# Side-chain replacements in a nanobody directed at ribonuclease P protein component 1

The target is ribonuclease P protein component 1, with the sequence: MNKDKIIEFLRGEFIGEKVEIIDSTNRDLINIKGRIIDETKNMFELETDKGIKKVQKKICKFKFLNEKIIIDGKIINYRPEDRLIKKFKDW

The starting binder is a nanobody (VHH), numbered sequentially along the chain as the target is: QVQLVETGGGLVQPGGSLRLSCTASGYTFSKYAMNWVRQAPGKGLEWLSGIEPGDGSGYYVDSVKGRFTISRDNAKNTLYLQMNSLQPDDTAVYFCARSPGGVIMLGGFEYWGQGTQVTVSS

The predicted pose of the binder on its target:
């Protein structure tokens, strides 16, 4: 995936994406794997094999499994509609 | 223009250690996630490790966890890979590669160096 496709992905819809939490300040969240089913500015809801889990973006690092990228949740800590028009300077 | 130069490769016996360096120029090094990838003889590229911008965390493919350590010195525009407990299967050309912004890419890099050869043999 090139730079332009990554920026387009980061501006797009995350609902349906498969992620793994590979790091977090809340250690109970580490290794949770699930599908994003809802998003707010601060939170993802993940459908996991153990039920629905609501997680804070800004304290987590997410591996997006299909896209093969790792993203600090702080980078995407915006409402979905605000992310659509976000400019990624110096990328 | 972006330039990445790997050094520190060489011949080492099994169980040995090497530290690879990657010197970056032509961009603000500290703002970008950086990666190490390798290519063994006759094989494709394998992502090994990535490190977040600034003083961020490092991440690893399972096969090198506990043996390899990624680090960066932003004041020197240099990325490092400390490789311990090297085995013949680690023989490869090692490349550093730049990711866009704060995203660690696991492949498909636009900017990478010329590579440094690591050979692990008796």
């Amino acid at each position: 995936m090139n730079k332009d496709k990554i920026i387009e992905f980061l501006r797009g819809e995350f609902i349906g994406e498969k992620v793994e939490i590979i790091d977090s300040t809340n250690r109970d969240l580490i290794n949770i794997k699930g599908r994003i089913i809802d998003e707010t500015k601060n939170m993802f809801e993940l459908e996991t094999d153990k039920g629905i889990k609501k997680v804070q973006k800004k304290i987590c690092k997410f591996k997006f499994l299909n896209e093969k990228i790792i993203i600090d949740g702080k980078i995407i800590n915006y409402r979905p509609e605000d992310r659509l028009i976000k400019k990624f300077k110096d990328w | 223009q972006v330039q990445l130069v790997e050094t520190g490769g060489g011949l080492v016996q099994p169980g040995g250690s090497l530290r690879l360096s990657c010197t970056a120029s032509g961009y603000t090094f500290s703002k970008y996630a950086m990666n190490w990838v390798r290519q063994a003889p006759g094989k494709g590229l394998e992502w090994l490790s990535g490190i977040e911008p600034g003083d961020g965390s490092g991440y690893y493919v399972d096969s090198v966890k506990g043996r390899f350590t990624i680090s960066r010195d932003n004041a020197k525009n240099t990325l490092y890979l400390q490789m311990n407990s090297l085995q013949p299967d680690d023989t490869a050309v090692y490349f550093c590669a730049r990711s866009p912004g704060g995203v660690i890419m696991l492949g498909g890099f636009e900017y990478w160096g010329q590579g440094t050869q690591v050979t692990v043999s008796s």

All structures, and the effect of every replacement on binding, are computed predictions rather than measurements.

(1) With S57L, in the binder's CDR2, predicted affinity is essentially unchanged. Ser57 only grazes the target's Asp23, and the larger leucine does no more than brush Asp23 and Lys61. The position seems to lie at the rim of the interface, where added hydrophobic bulk finds little to bury. The starting sequence remains the incumbent, the best design so far.

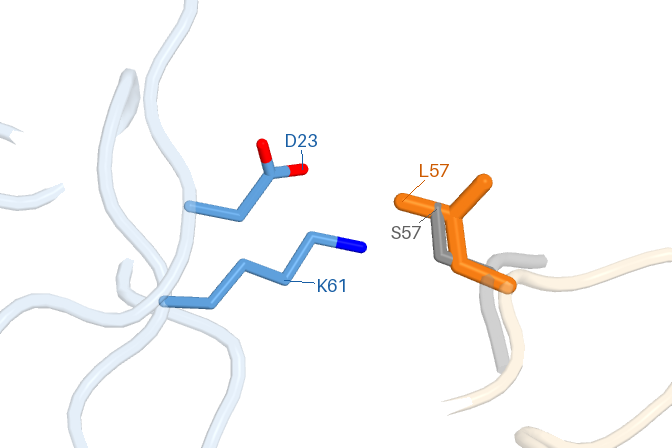
S57L beside the target's Asp23 and Lys61, with the old side chain in gray, the new one in orange and target residues in blue. These views use one predicted model apiece and draw its polar contacts as dashes; the text follows the consensus of the predictions, so the two can differ.

(2) The design carrying G102V in CDR3 is predicted to bind worse. Gly102 makes only glancing contact with Ile70, Ile75 and Trp91 of the target. Valine rests against Ile75 and Trp91, but the binder's neighbouring Val103 loses its contact with target Ile6. A branched side chain may distort a loop that relies on glycine's small size and backbone freedom, outweighing the local gain.

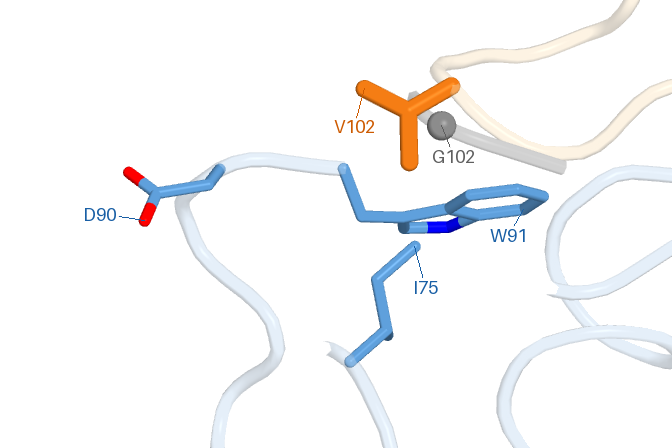
G102V with Ile75, Asp90 and Trp91 of the target.

(3) Y59V, in CDR2, leaves predicted affinity about where it was. Tyr59 lies against the target's Ile22, Lys61 and Ile70. Valine keeps the isoleucines and gives up Lys61, which instead forms a backbone hydrogen bond with binder Ser57. A small nonpolar group can apparently stand in for the ring, though with no advantage, so the incumbent keeps its tyrosine.

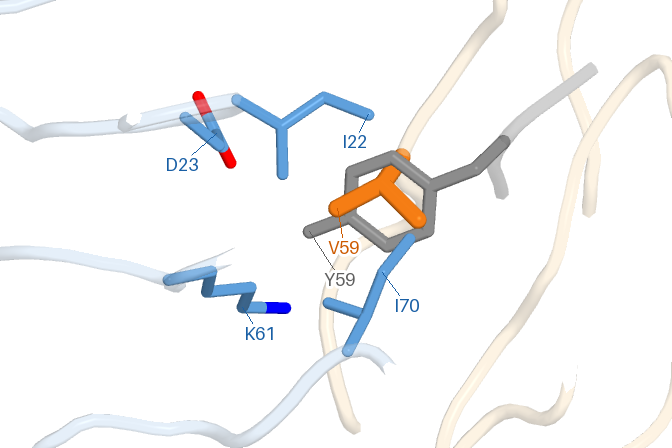
Y59V among target residues Ile22, Asp23, Lys61 and Ile70.

(4) With Y59L at the same position, predicted affinity decreases. Leucine retains the tyrosine's target partners and adds Asp23. Elsewhere, binder Pro100 gains contact with target Asn2, while binder Val103 parts from target Ile69. The local contacts do not explain why leucine fares worse than valine, although the disturbance in CDR3 may contribute.

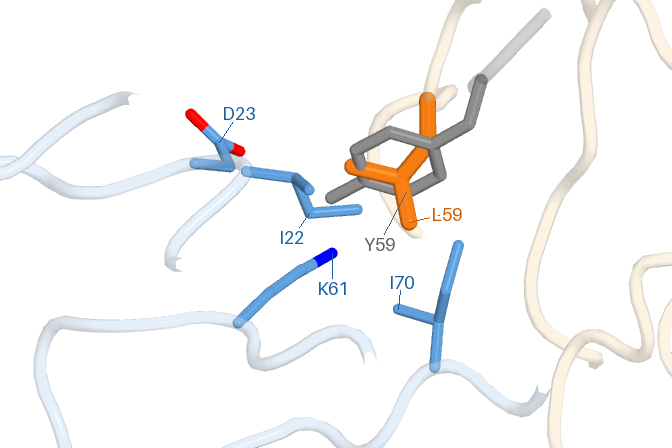
Y59L among target residues Ile22, Asp23, Lys61 and Ile70.

(5) P100K, in CDR3, gives a design predicted to bind far worse. Pro100 sits against the target's helical residues Lys3 and Ile6, whereas the lysine variant cannot be placed reliably on the target. Its contacts are therefore unknown, but a long, positively charged side chain is plausibly a poor match for a site made of an isoleucine and another lysine.

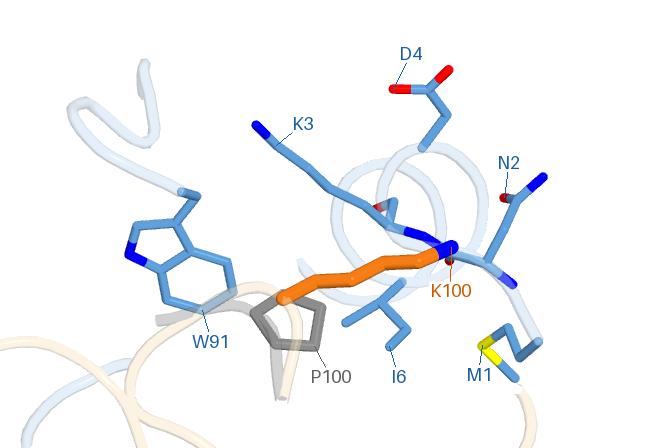
P100K, laid onto the earlier design's pose, with target Met1, Asn2, Lys3, Asp4, Ile6 and Trp91.

(6) The CDR2 replacement S57R lowers predicted affinity. Because Ser57 just reaches the target's Asp23, an arginine might seem well placed for a salt bridge, yet the variant has no dependable binding geometry in which to find one. Together with the neutral leucine result, this suggests that a longer side chain has little to gain here, even with a complementary charge.

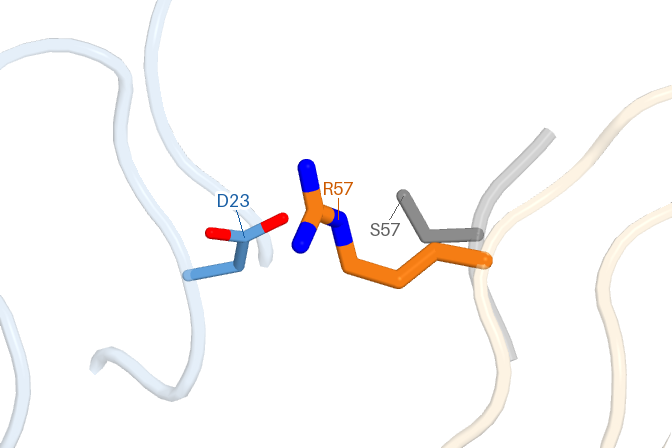
S57R and the target's Asp23.

(7) With E110D in CDR3, predicted affinity decreases sharply. Glu110 only skims Asn2 and Lys3 of the target, and aspartate keeps the charge while being shorter by a methylene group. Even so, the arrangement of the complex becomes uncertain. Such faint contacts do not account for so large a loss; an effect on the loop's own shape is possible.

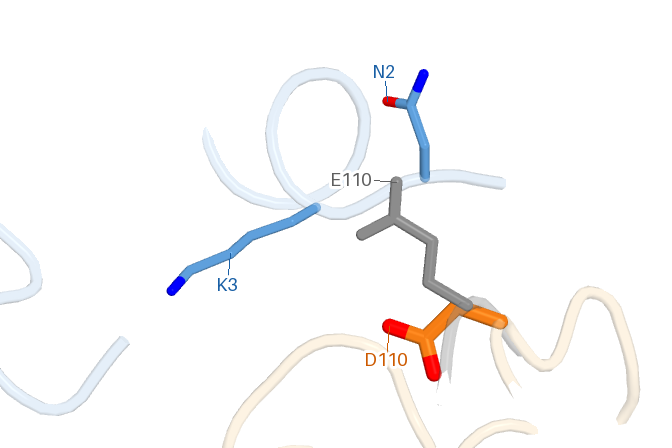
E110D near Asn2 and Lys3 of the target.

(8) The E52G design, altered in CDR2, is predicted to bind worse. Glu52 lies along the target's Lys61 and forms a salt bridge with it, though it is also near the like-charged Asp72. Glycine makes no lasting contact with the target, while binder Tyr59 picks up target Asp23. The salt bridge and its associated packing appear to be worth more than relief from the nearby repulsion.

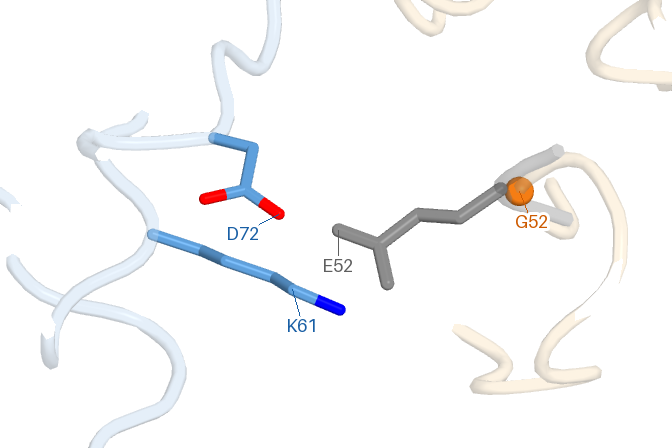
E52G with the target's Lys61 and Asp72.

(9) G101M, in CDR3, reduces predicted affinity. Methionine turns the glycine's marginal contact with target Trp91 into real packing, but binder Val103 comes away from target Ile6. The same trade accompanies G102V, which suggests that these adjacent glycines help the loop settle on the target and that filling the space around them has a cost.

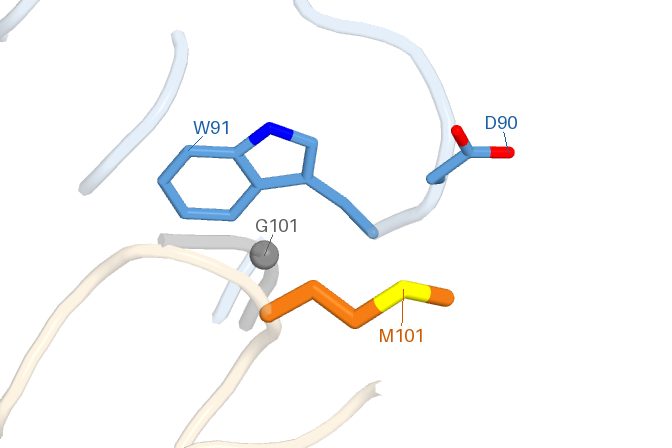
G101M beside Asp90 and Trp91 of the target.

(10) With Y32F in CDR1, the design is predicted to bind better, and it becomes the incumbent. Tyr32 leans on the target's Trp91 and hydrogen-bonds to the backbone of Asp90. Phenylalanine lacks the hydroxyl and so loses that bond, but preserves the contact with Trp91. The ring thus seems to be the useful part. A hydroxyl must shed water to enter an interface, and its hydrogen bond here may not repay that cost.

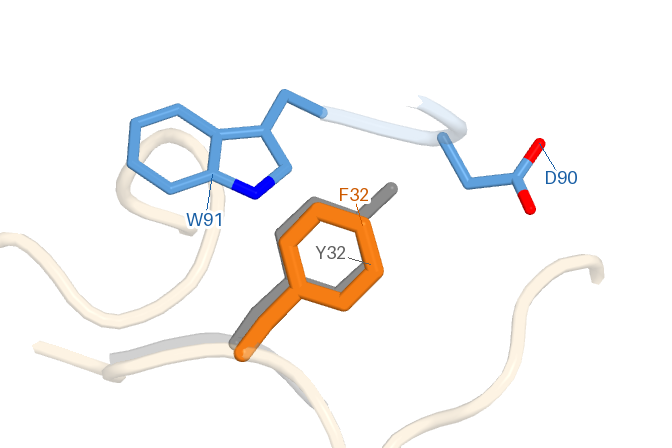
Y32F beside Asp90 and Trp91 of the target.

(11) P100M, made in CDR3 of the Y32F incumbent, decreases predicted affinity. Methionine meets the same target residues as proline, Lys3 and Ile6. The binder even gains packing elsewhere, through Tyr59 on target Lys61 and Leu106 on target Ile70, so the contacts leave the decline unexplained. One possibility is that a long, flexible side chain is more costly to hold in place than a compact one.

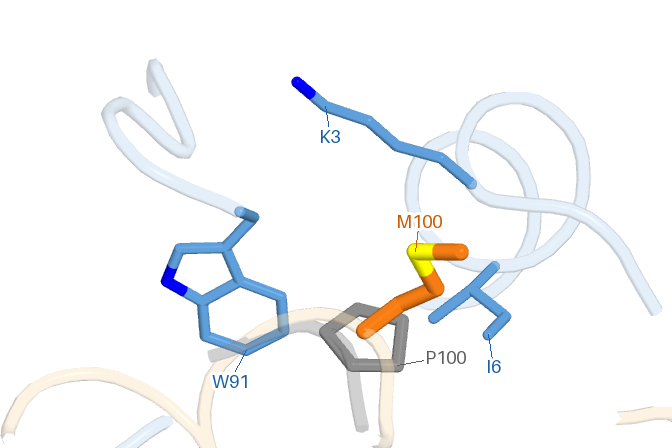
P100M with target residues Lys3, Ile6 and Trp91.

(12) The design with V103Q in CDR3 is predicted to bind much worse. Val103 occupies a hydrophobic patch formed by the target's Ile6, Ile69, Ile71 and Trp91. With glutamine, no trustworthy model of the complex emerges. The likely difficulty is that a longer side chain ending in a polar amide would have to be buried among groups that offer it little hydrogen bonding.

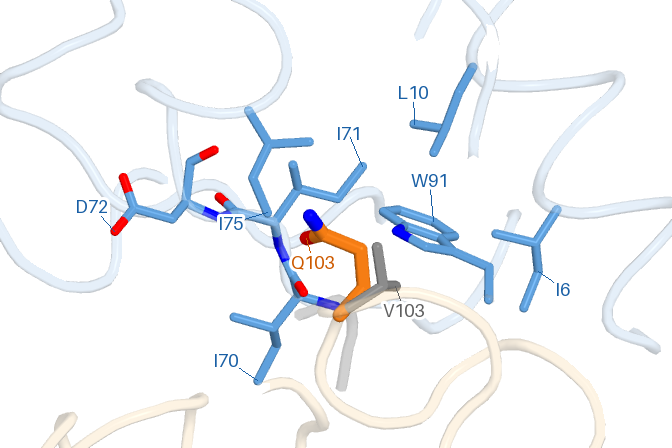
V103Q, laid onto the earlier design's pose, with target Ile6, Leu10, Ile70, Ile71, Asp72, Ile75 and Trp91.

(13) G107E, also in CDR3, increases predicted affinity. Gly107 scarcely reaches the target's Met1, whereas glutamate lies against target Lys68 and forms a salt bridge with it. The adjacent binder residue Leu106 also gains packing on target Ile69 and Ile70. The new charge pair probably helps fasten this stretch of the loop to the target's strand. The incumbent is now Y32F/G107E.

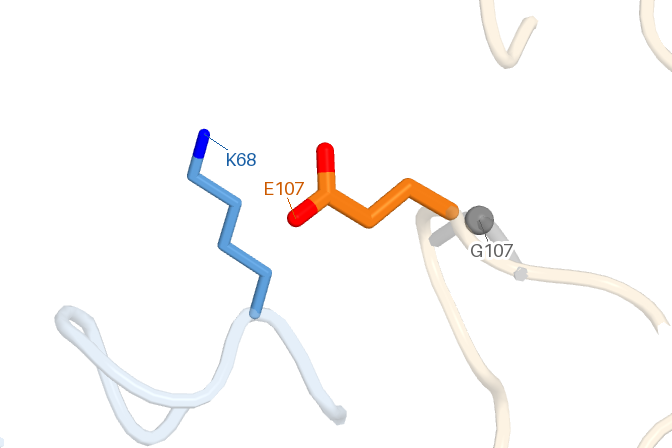
G107E and the target's Lys68.

(14) With P100V in CDR3, the design is predicted to bind better. Valine keeps the proline's contacts with target Lys3 and Ile6, while binder Val103 loses target Ile6 and binder Leu106 loses target Ile69. The gain therefore cannot be read from the contacts, and the loss of Ile6 by Val103 is evidently not always harmful. Unlike lysine or methionine, valine is compact, and it may fill the site as proline does while allowing a more suitable backbone shape. Y32F/P100V/G107E is carried forward.

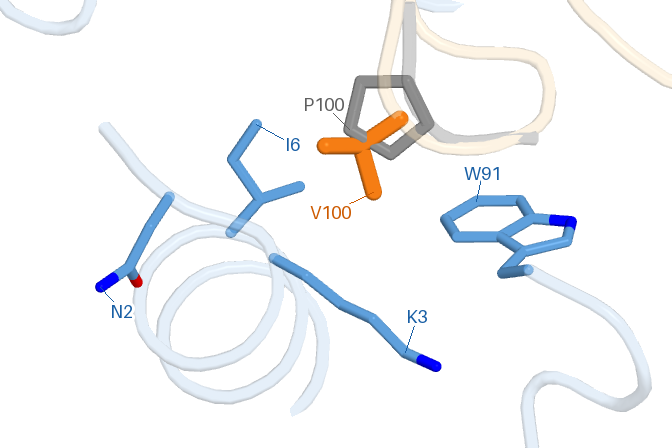
P100V with Asn2, Lys3, Ile6 and Trp91 of the target.

(15) V100D, at the same position, brings a large decrease in predicted affinity. Aspartate contacts the target's Asn2 and Lys3 and hydrogen-bonds to the Lys3 backbone, but abandons Ile6. In the binder, Val103 regains target Ile6 and Leu106 reaches target Lys63, yet Phe32, Glu52 and Val103 lose their packing on target Trp91, Lys61 and Ile71, respectively. Since aspartate is close to valine in size, its charge is the likelier problem: the site seems to want a nonpolar group despite the nearby lysine.

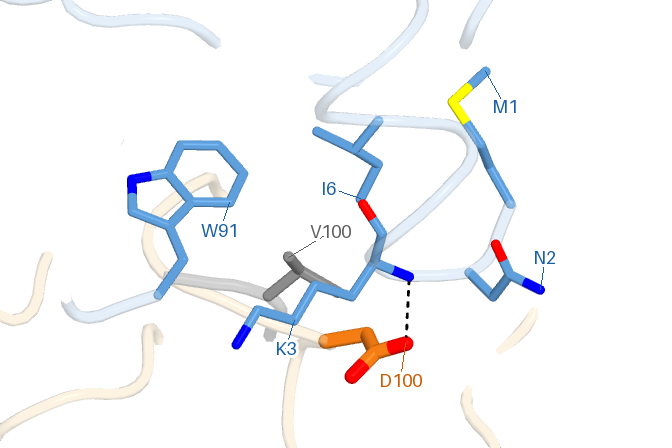
V100D with target Met1, Asn2, Lys3, Ile6 and Trp91.

(16) The CDR3 replacement L106R yields a design predicted to bind far worse. Leu106 forms a main-chain hydrogen bond with the backbone of target Lys68, and its side chain rests on Lys68 and Ile70. Arginine keeps none of these interactions and brings its positive charge close to target Lys63. Repulsion, lost hydrophobic contact and broken backbone pairing may all contribute.

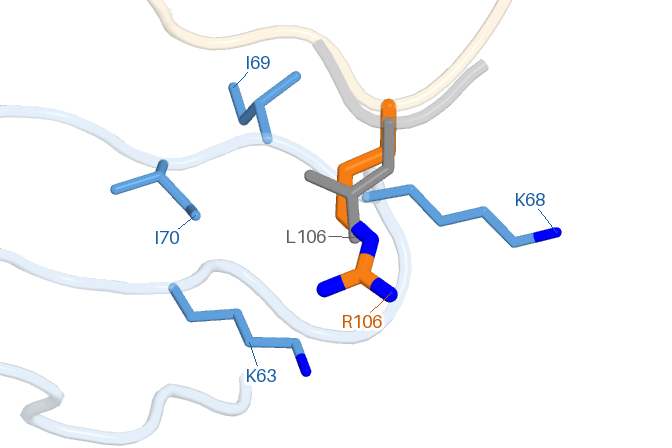
L106R among the target's Lys63, Lys68, Ile69 and Ile70.

(17) With Y59T in CDR2, predicted affinity falls steeply. In the incumbent, Tyr59 covers target Ile22 and Asp23; threonine holds no stable contact, and the nanobody shifts on the target. Binder Trp47 takes over Ile22 and Asp23, and binder Asp62 forms a salt bridge with target Arg27. However, binder Phe32 leaves target Trp91, and binder Glu52 loses both its packing and its salt bridge with target Lys61. The similarly shaped valine is tolerated, which points to threonine's polarity, although valine is tested in a different background.

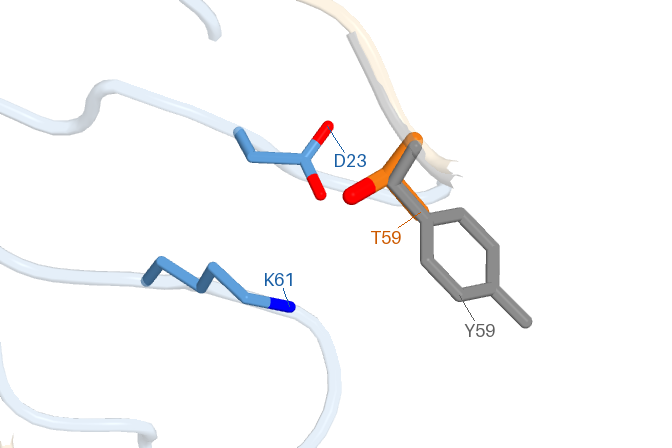
Y59T, with the old binder laid onto the new pose, near target Asp23 and Lys61.

The best design overall is Y32F/P100V/G107E, which is predicted to bind far better than the starting nanobody and has a confidently modelled interface. Its sequence is: QVQLVETGGGLVQPGGSLRLSCTASGYTFSKFAMNWVRQAPGKGLEWLSGIEPGDGSGYYVDSVKGRFTISRDNAKNTLYLQMNSLQPDDTAVYFCARSVGGVIMLEGFEYWGQGTQVTVSS

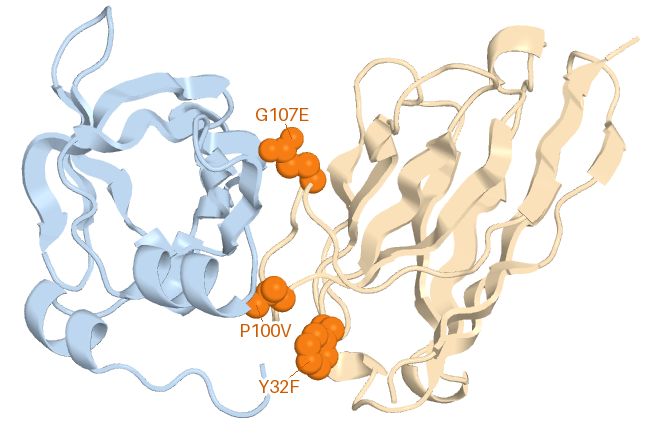
The whole final complex, with the target in pale blue, the binder in pale orange and the side chains that differ from the start as orange spheres.

Against this target, the predictions favor a binder whose CDR3 pairs with a strand and covers the hydrophobic surface beside it. The binder's Ile104 and Leu106 make backbone hydrogen bonds with target Ile70 and Lys68, respectively, and both pack against Ile70. Binder Val103 sits among target Ile69, Ile71 and Trp91, while binder Val100 and Met105 cover target Ile6. Nonpolar side chains suit this core, and position 100 does best with a compact one, valine ahead of proline.

Around the core, the predictions favor charges that meet a definite partner: binder Glu52 with target Lys61, binder Glu107 with target Lys68, and the untested binder Lys31 with target Asp90. Phenylalanine is preferred to tyrosine at binder position 32, against target Trp91. At binder position 59, tyrosine serves against target Ile22, as does valine in the starting background, whereas leucine and threonine are disfavored.

The binder changes to avoid, on these predictions, are charged or polar side chains at positions 100, 103 and 106, methionine at 100, added bulk at Gly101 and Gly102, arginine at 57, removal of the Glu52 side chain and shortening of Glu110. An opposite charge nearby or an added contact does not by itself raise predicted affinity; the favored replacements suit their own sites while leaving the core of the interface largely in place.